Engineer: The binder covers a surface of UPF0251 protein GYA49_00020, from Bacteria candidate phyla, made of a strand edge and a largely hydrophobic patch of neighbouring helices and strands.

The target sequence is: MSRPRRPRQLFFEPQTYYFKPQGIPLRLLDEVVLSSSELEALKLHDVDGLDHMQAAAKMGISQPTFGRDLDRAYKKIAQAIISGKAIKIEYQKDE

The starting design, a 64-residue minibinder, is: SSDYAIEAILRFIRRMLKRFEQYEFESEDENEDEEELKRIYREIFAEAFARIPLRVFRKFLRRS

Co-folded model of the target and the binder:
């Protein structure tokens, strides 16, 4: 199995990651799935500080699509924390 | 008044922040890059959580 590479701009790798409550096994938790596009939207907007236009351009998508990805990401994070669910992060490179 | 409504939202957000701090990162691949990945993902979620619009939290308050 190849070692994960450190991406320059994005750190996504073909792996499954979980962000979950301490002390509770995954099998007992409901899941909220955060897509790679939703995670990238968060990174570009909330970490890198890009506005919707700049981030959408960098992702190669329309501004309305970016806004929807970002809004879904916020709702999913809020839902997971409020309900004590695991956040499943599915990284997918081109298949 | 409106002060009490704002305080209720802020108290709710503080509870959610506390719950967020109890979340842990878990992955299937535990190699030397794991700690850096944990920091990166935690930074993304921490920054995102700080920027979740109040309307999202208000929606959950109405349902509880």
């Amino acid at each position: 199995m190849s070692r994960p590479r450190r991406p320059r701009q994005l750190f996504f790798e073909p792996q499954t990651y979980y962000f979950k409550p301490q002390g509770i096994p995954l099998r007992l938790l409901d899941e909220v799935v955060l897509s790679s596009s939703e995670l990238e939207a968060l990174k570009l907007h909330d970490v890198d500080g890009l506005d919707h236009m700049q981030a959408a351009a960098k992702m190669g998508i329309s501004q309305p699509t970016f806004g929807r990805d970002l809004d879904r990401a916020y709702k999913k994070i809020a839902q997971a924390i409020i309900s004590g669910k695991a956040i499943k992060i599915e990284y997918q490179k081109d298949e | 008044s409106s002060d009490y409504a704002i305080e209720a939202i802020l108290r709710f957000i503080r509870r959610m922040l506390k719950r967020f701090e109890q979340y842990e990162f878990e992955s299937e691949d535990e190699n030397e890059d794991e700690e850096e990945l944990k920091r990166i993902y935690r930074e993304i979620f921490a920054e995102a959580f700080a920027r979740i619009p109040l309307r999202v939290f208000r929606k959950f308050l109405r349902r509880s």

Analyst: All structures and outcomes here are computed predictions of the interface, not measurements. Each variant is built on the running best and compared with it.

Engineer: Phe25, in the binder's strand, rests against the target's Tyr17 and Phe19. Is tighter or looser binding predicted after F25V?

Analyst: Much tighter, and this becomes the running best. Val25 keeps both partners, while binder Glu26 reaches target Lys20, and binder Ser27 and Asp29 reach target Gln15. A small, strand-friendly side chain may let this stretch settle closer.

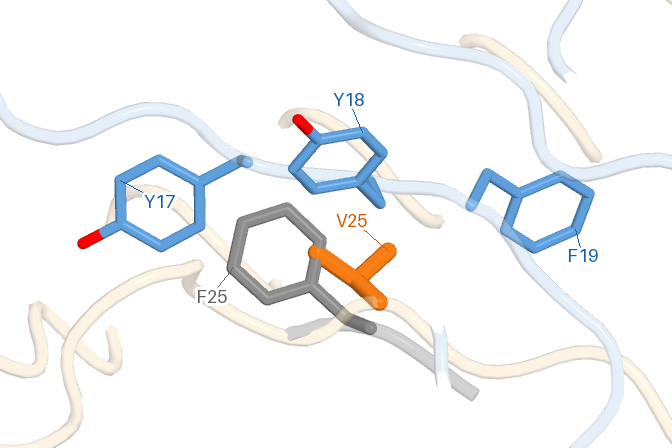
F25V beside target Tyr17, Tyr18 and Phe19, with the old side chain gray, the new one orange and the target blue. Here and below, any dashes link polar atoms that lie close in one sampled model; the description keeps to bonds found in a majority of the models.

Engineer: Next door, binder Glu24 makes a backbone hydrogen bond with target Lys20 and touches target Gln22. Does the model say E24P favours binding or disfavours it?

Analyst: Strongly disfavours it, leaving no reliable placement for the binder. Proline lacks an amide hydrogen and restricts the backbone, which probably spoils the strand pairing.

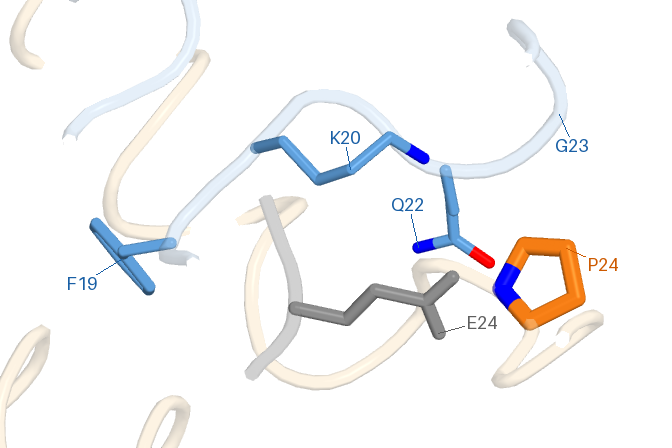
E24P overlaid on the earlier pose, near target Phe19, Lys20 and Gln22.

Engineer: In the binder's second helix, Ala48 touches target Leu42, and Phe49 touches target Ile81. Which direction does predicted affinity move with A48S and F49Y?

Analyst: Sharply downward, with no dependable complex. Both replacements bring a hydroxyl to a hydrophobic contact, where it may lack a partner, but either could be responsible.

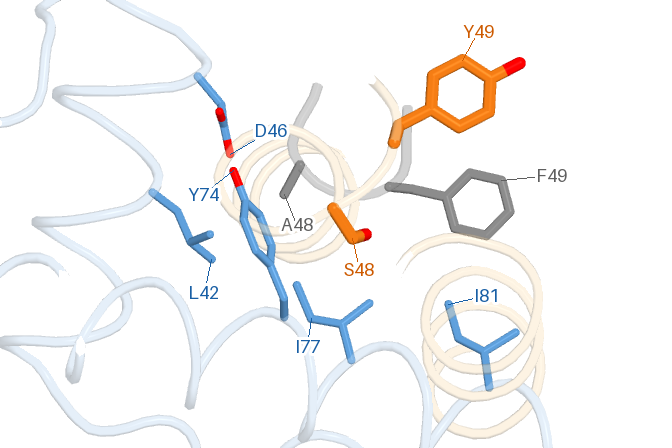
A48S and F49Y overlaid on the earlier pose, near target Leu42, Tyr74, Ile77 and Ile81.

Engineer: Say we engineer F20W and V25W into the binder. Phe20, in its first helix, meets target Phe19, while Val25 meets target Tyr17 and Phe19. Predicted gain, loss, or no real change?

Analyst: A large loss. Trp20 adds target Ile81, and Trp25 adds target Tyr18 and Ile89, but binder Met16, Glu26 and Ser27 lose contacts. The big rings may crowd their neighbours, though their effects can't be separated.

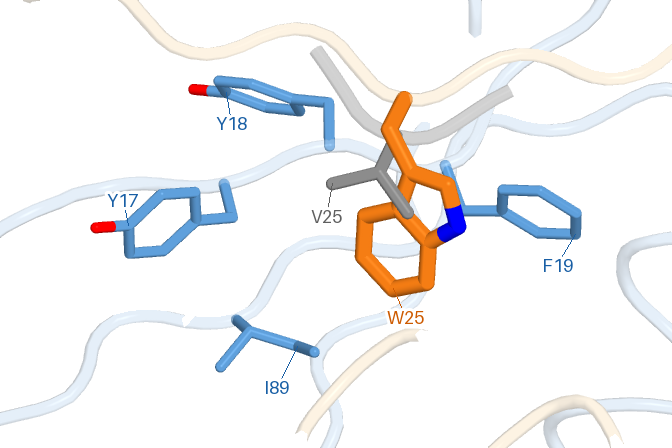
V25W with target Tyr17, Tyr18, Phe19 and Ile89.

Engineer: The binder's strand residue Tyr23 lies against target Phe19, Lys20, Pro21, Ile81 and Lys85, hydrogen bonding to the backbone of Ala80 and Lys85. Its second-helix Glu47 touches target Asp46 and Val47. Say what Y23V with E47S does to the modelled interaction.

Analyst: It loosens it greatly, and the binder's position becomes uncertain. Valine may be too short to fill the tyrosine's niche, although the serine could also contribute.

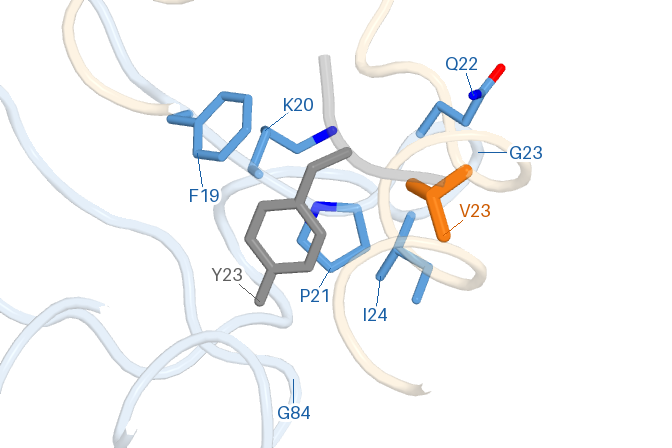
Y23V overlaid on the earlier pose, near target Phe19, Lys20 and Pro21.

Engineer: Binder loop residue Glu32 makes a backbone hydrogen bond to target Gln15. Ile44, in the second helix, nestles among target Leu39, Leu42, Lys43 and Val47. Tighter or looser in the prediction after E32H and I44S?

Analyst: Far looser, without a trustworthy docking. I suspect that small, polar serine leaves that hydrophobic cluster unfilled, but no variant isolates it.

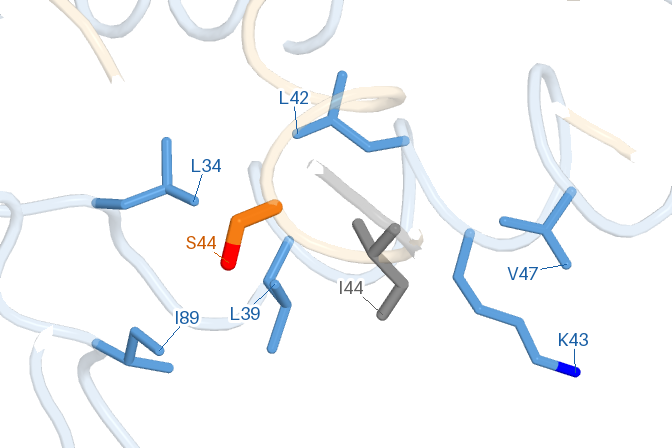
I44S overlaid on the earlier pose, near target Leu39, Leu42, Lys43 and Val47.

Engineer: Back to binder Phe20, against target Phe19. Is F20M expected to favour binding or disfavour it?

Analyst: Neither, it seems, so the running best stays. Met20 touches target Phe19 and Ile81, while contacts elsewhere are gained and lost. A flexible hydrophobic chain apparently serves as well as the ring.

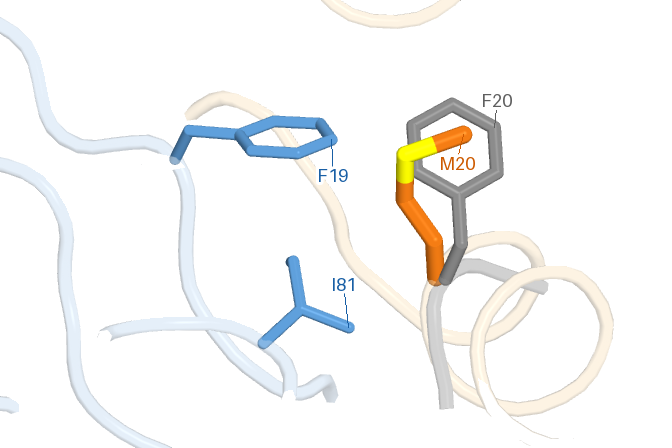
F20M with target Phe19 and Ile81.

Engineer: Binder Glu26 pairs its backbone with target Tyr18 and forms a salt bridge with Lys20. The binder's second-helix Phe45 sits among target Phe19, Leu34, Ile77, Ile87 and Ile89. Where does computed affinity go with E26V and F45L?

Analyst: Steeply downward. Val26 keeps the backbone bond but gives up the salt bridge. Leu45 retains only Phe19 and Ile77, so an underfilled pocket is a plausible cause, though the replacements come together.

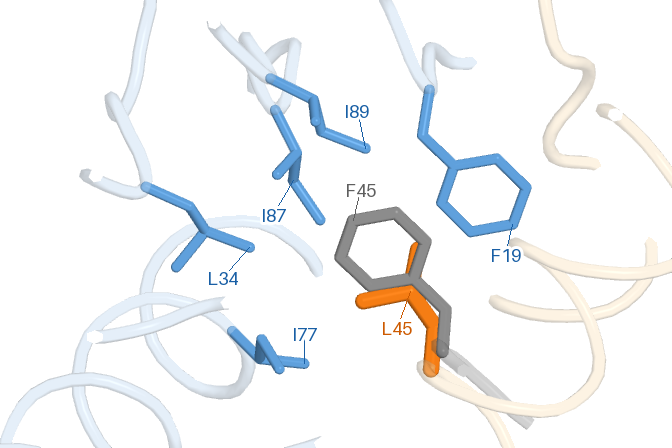
F45L with target Phe19, Leu34, Ile77, Ile87 and Ile89.

Engineer: Met16, in the binder's first helix, leans on target Ile81 and Ile82. With M16E, is the prediction gain, loss, or no real change?

Analyst: A heavy loss, with no convincing bound arrangement. Burying a carboxylate against isoleucines would strip away its water and offer no compensating charge.

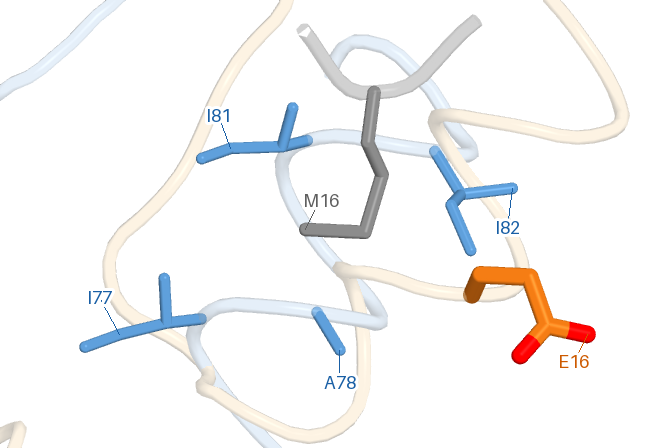
M16E overlaid on the earlier pose, near target Ile81 and Ile82.

Engineer: Tyr41, in the binder's second helix, contacts target Tyr17, Leu39 and Ile89. What does Y41L do to the predicted interaction?

Analyst: Nothing notable; it holds, and we keep tyrosine. Leu41 retains Tyr17 and Leu39 but misses Ile89, while binder Leu37 picks up target Tyr91. Hydrophobic contact seems sufficient here, without the ring or hydroxyl.

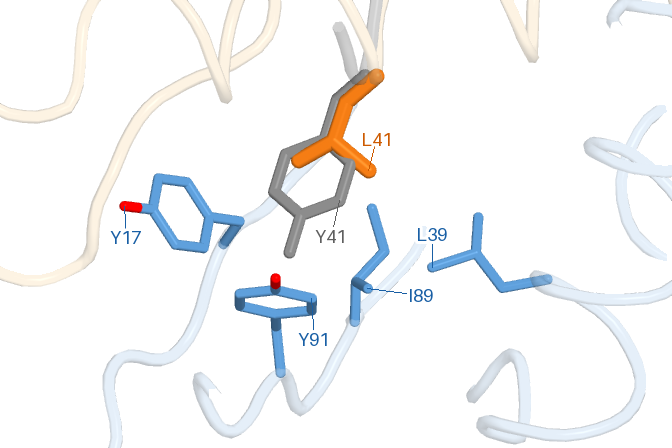
Y41L with target Tyr17, Leu39, Ile89 and Tyr91.

Engineer: Return to binder Glu24, backbone-paired with target Lys20 and touching target Gln22. Is modelled binding tighter or looser after E24R?

Analyst: Much looser, and no placement is credible. Arginine can still make backbone hydrogen bonds, so the likelier problem is its positive charge beside Lys20.

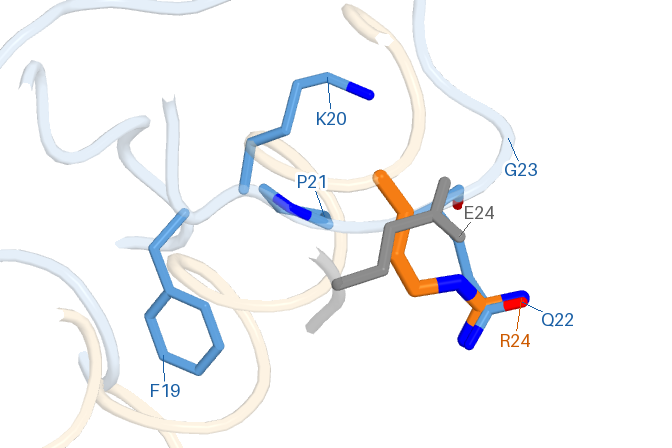
E24R overlaid on the earlier pose, near target Lys20, Pro21 and Gln22.

Engineer: Binder Tyr23 fills the niche around target Phe19, Pro21 and Ile81, bonding to the Ala80 and Lys85 backbone. Does Y23M favour predicted binding or disfavour it?

Analyst: Neither appreciably, so tyrosine remains. Met23 touches target Phe19, Lys20, Pro21 and Ala80 without those hydrogen bonds. Filling the niche may matter more than the hydroxyl, which would also fit the earlier loss involving valine.

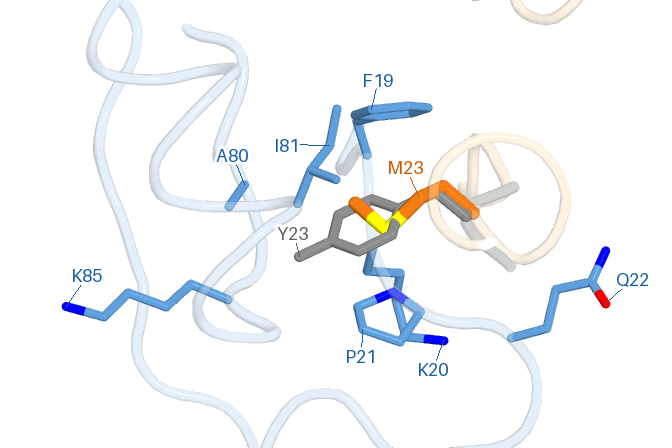
Y23M with target Phe19, Lys20, Pro21, Ala80, Ile81 and Lys85.

Engineer: Glu30, in a binder loop, has no lasting contact with the target. Which way does expected affinity move with E30S?

Analyst: Nowhere much, and the replacement isn't kept. Ser30 also stays clear of the target. Binder Ser27 and Asp29 let go of target Gln15, suggesting those contacts are dispensable and don't by themselves explain the F25V gain.

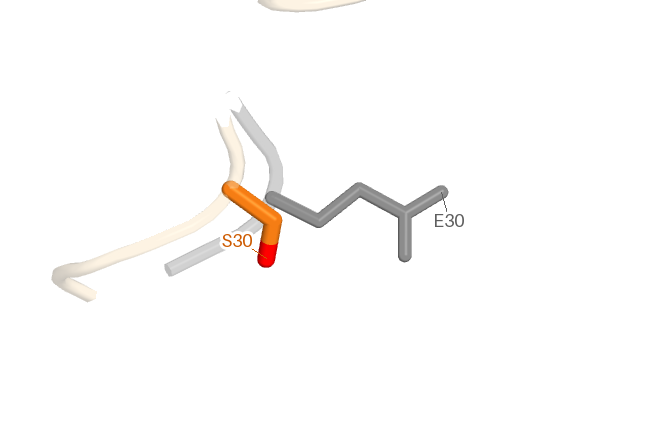
E30S, with no target residue close enough to draw.

Engineer: Binder Val25 touches target Tyr17 and Phe19, and binder Glu47 touches target Asp46 and Val47. Say we introduce V25E and E47V. Computed gain, loss, or no real change?

Analyst: A large loss, with the binding geometry unresolved. A charge against those aromatic rings looks costly. However, both variants that replace Glu47 fare badly, so its removal may matter too.

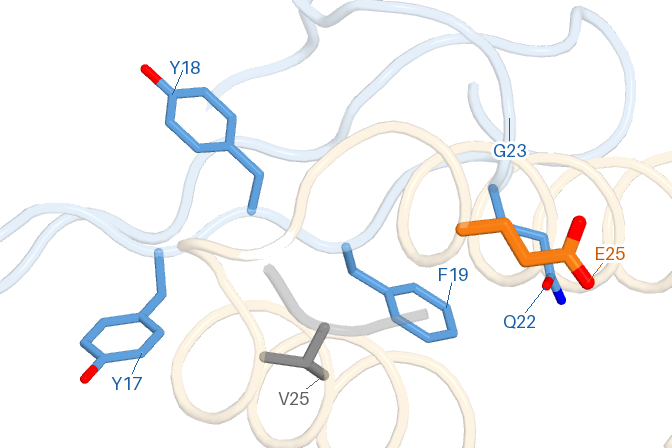
V25E overlaid on the earlier pose, near target Tyr17, Tyr18 and Phe19.

Engineer: Leu17, in the binder's first helix, makes no steady target contact. Binder Glu26 has its backbone bond to target Tyr18 and salt bridge to Lys20. Say what L17Q with E26I does to the modelled interaction.

Analyst: It tightens it, and both replacements enter the running best. Gln17 stays off the target. Ile26 keeps the backbone bond and lies against Lys20, which now forms a salt bridge with binder Glu24. Isoleucine's strand preference may help, but credit belongs to the pair. Since similarly branched valine appeared here in a poorer variant, suspicion for that loss shifts further toward F45L.

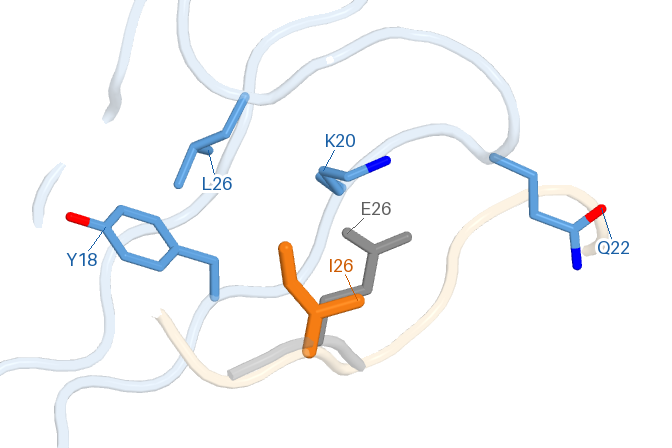
E26I with target Tyr18, Lys20, Gln22 and Leu26.

Engineer: Binder Glu24 now has both a backbone bond and a salt bridge to target Lys20, and Lys38 in the binder's second helix touches target Tyr17. Tighter or looser predicted binding after E24P and K38R?

Analyst: Far looser, with no reliable complex. Proline alone did the same earlier, so disrupted pairing probably suffices, and we learn little about Arg38.

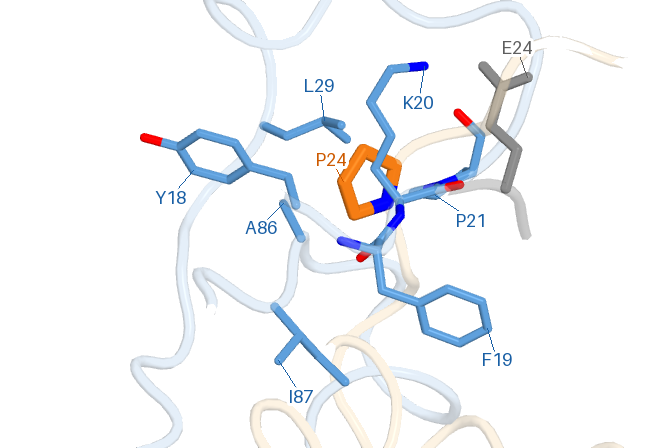
E24P overlaid on the earlier pose, near target Tyr18, Phe19, Lys20 and Pro21.

Engineer: With binder Glu24 holding target Lys20 that way and touching target Gln22, does the model have E24R favouring binding or disfavouring it?

Analyst: Strongly disfavouring it. This time the binder docks, and Arg24 keeps the backbone bond and hydrogen bonds to target Gln22. But the Lys20 salt bridge goes, as does the one between binder Arg55 and target Asp71. Like charges again seem the likely trouble.

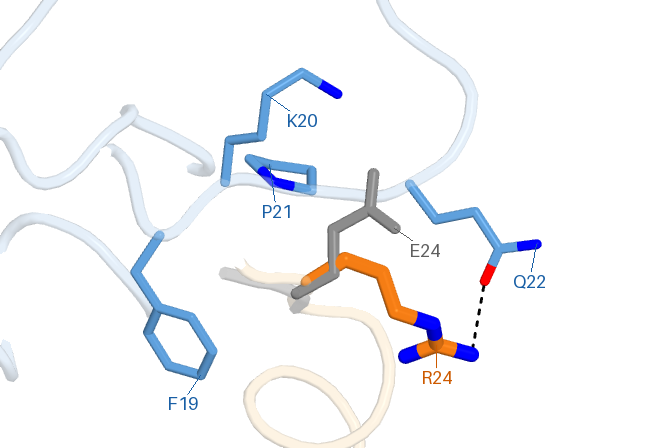
E24R with target Phe19, Lys20, Pro21 and Gln22.

Engineer: Which design comes out best overall?

Analyst: The one carrying L17Q, F25V and E26I. It is predicted to bind far better than the start, with a confidently modelled interface.

Its sequence is: SSDYAIEAILRFIRRMQKRFEQYEVISEDENEDEEELKRIYREIFAEAFARIPLRVFRKFLRRS

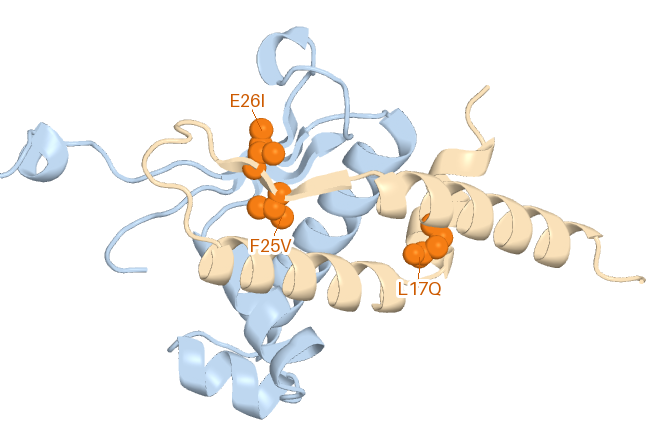
The final complex, with the target pale blue, the binder pale orange and the side chains that differ from the start as orange spheres.

Engineer: What does this target want from a binder?

Analyst: The predictions favour a strand paired with the target's Tyr18 and Lys20, flanked by hydrophobic helix faces. Along that binder strand, they favour a long hydrophobic or aromatic side chain at 23, glutamate at 24 and compact valine at 25. Isoleucine suits 26, on evidence shared with Gln17.

On the binder's helices, they favour hydrophobic Met16 against target Ile81 and Ile82. Paired replacements suggest, less certainly, keeping Ile44 by target Leu39 and Leu42, Phe45 in its deep pocket, and Glu47, Ala48 and Phe49. There is latitude for methionine at 20, leucine at 41 and serine at 30.

The clearest things to avoid are proline or arginine at 24 and a negative charge at 16. Bulky or charged residues at 25, paired tryptophans at 20 and 25, and polar groups in the hydrophobic patch also look risky.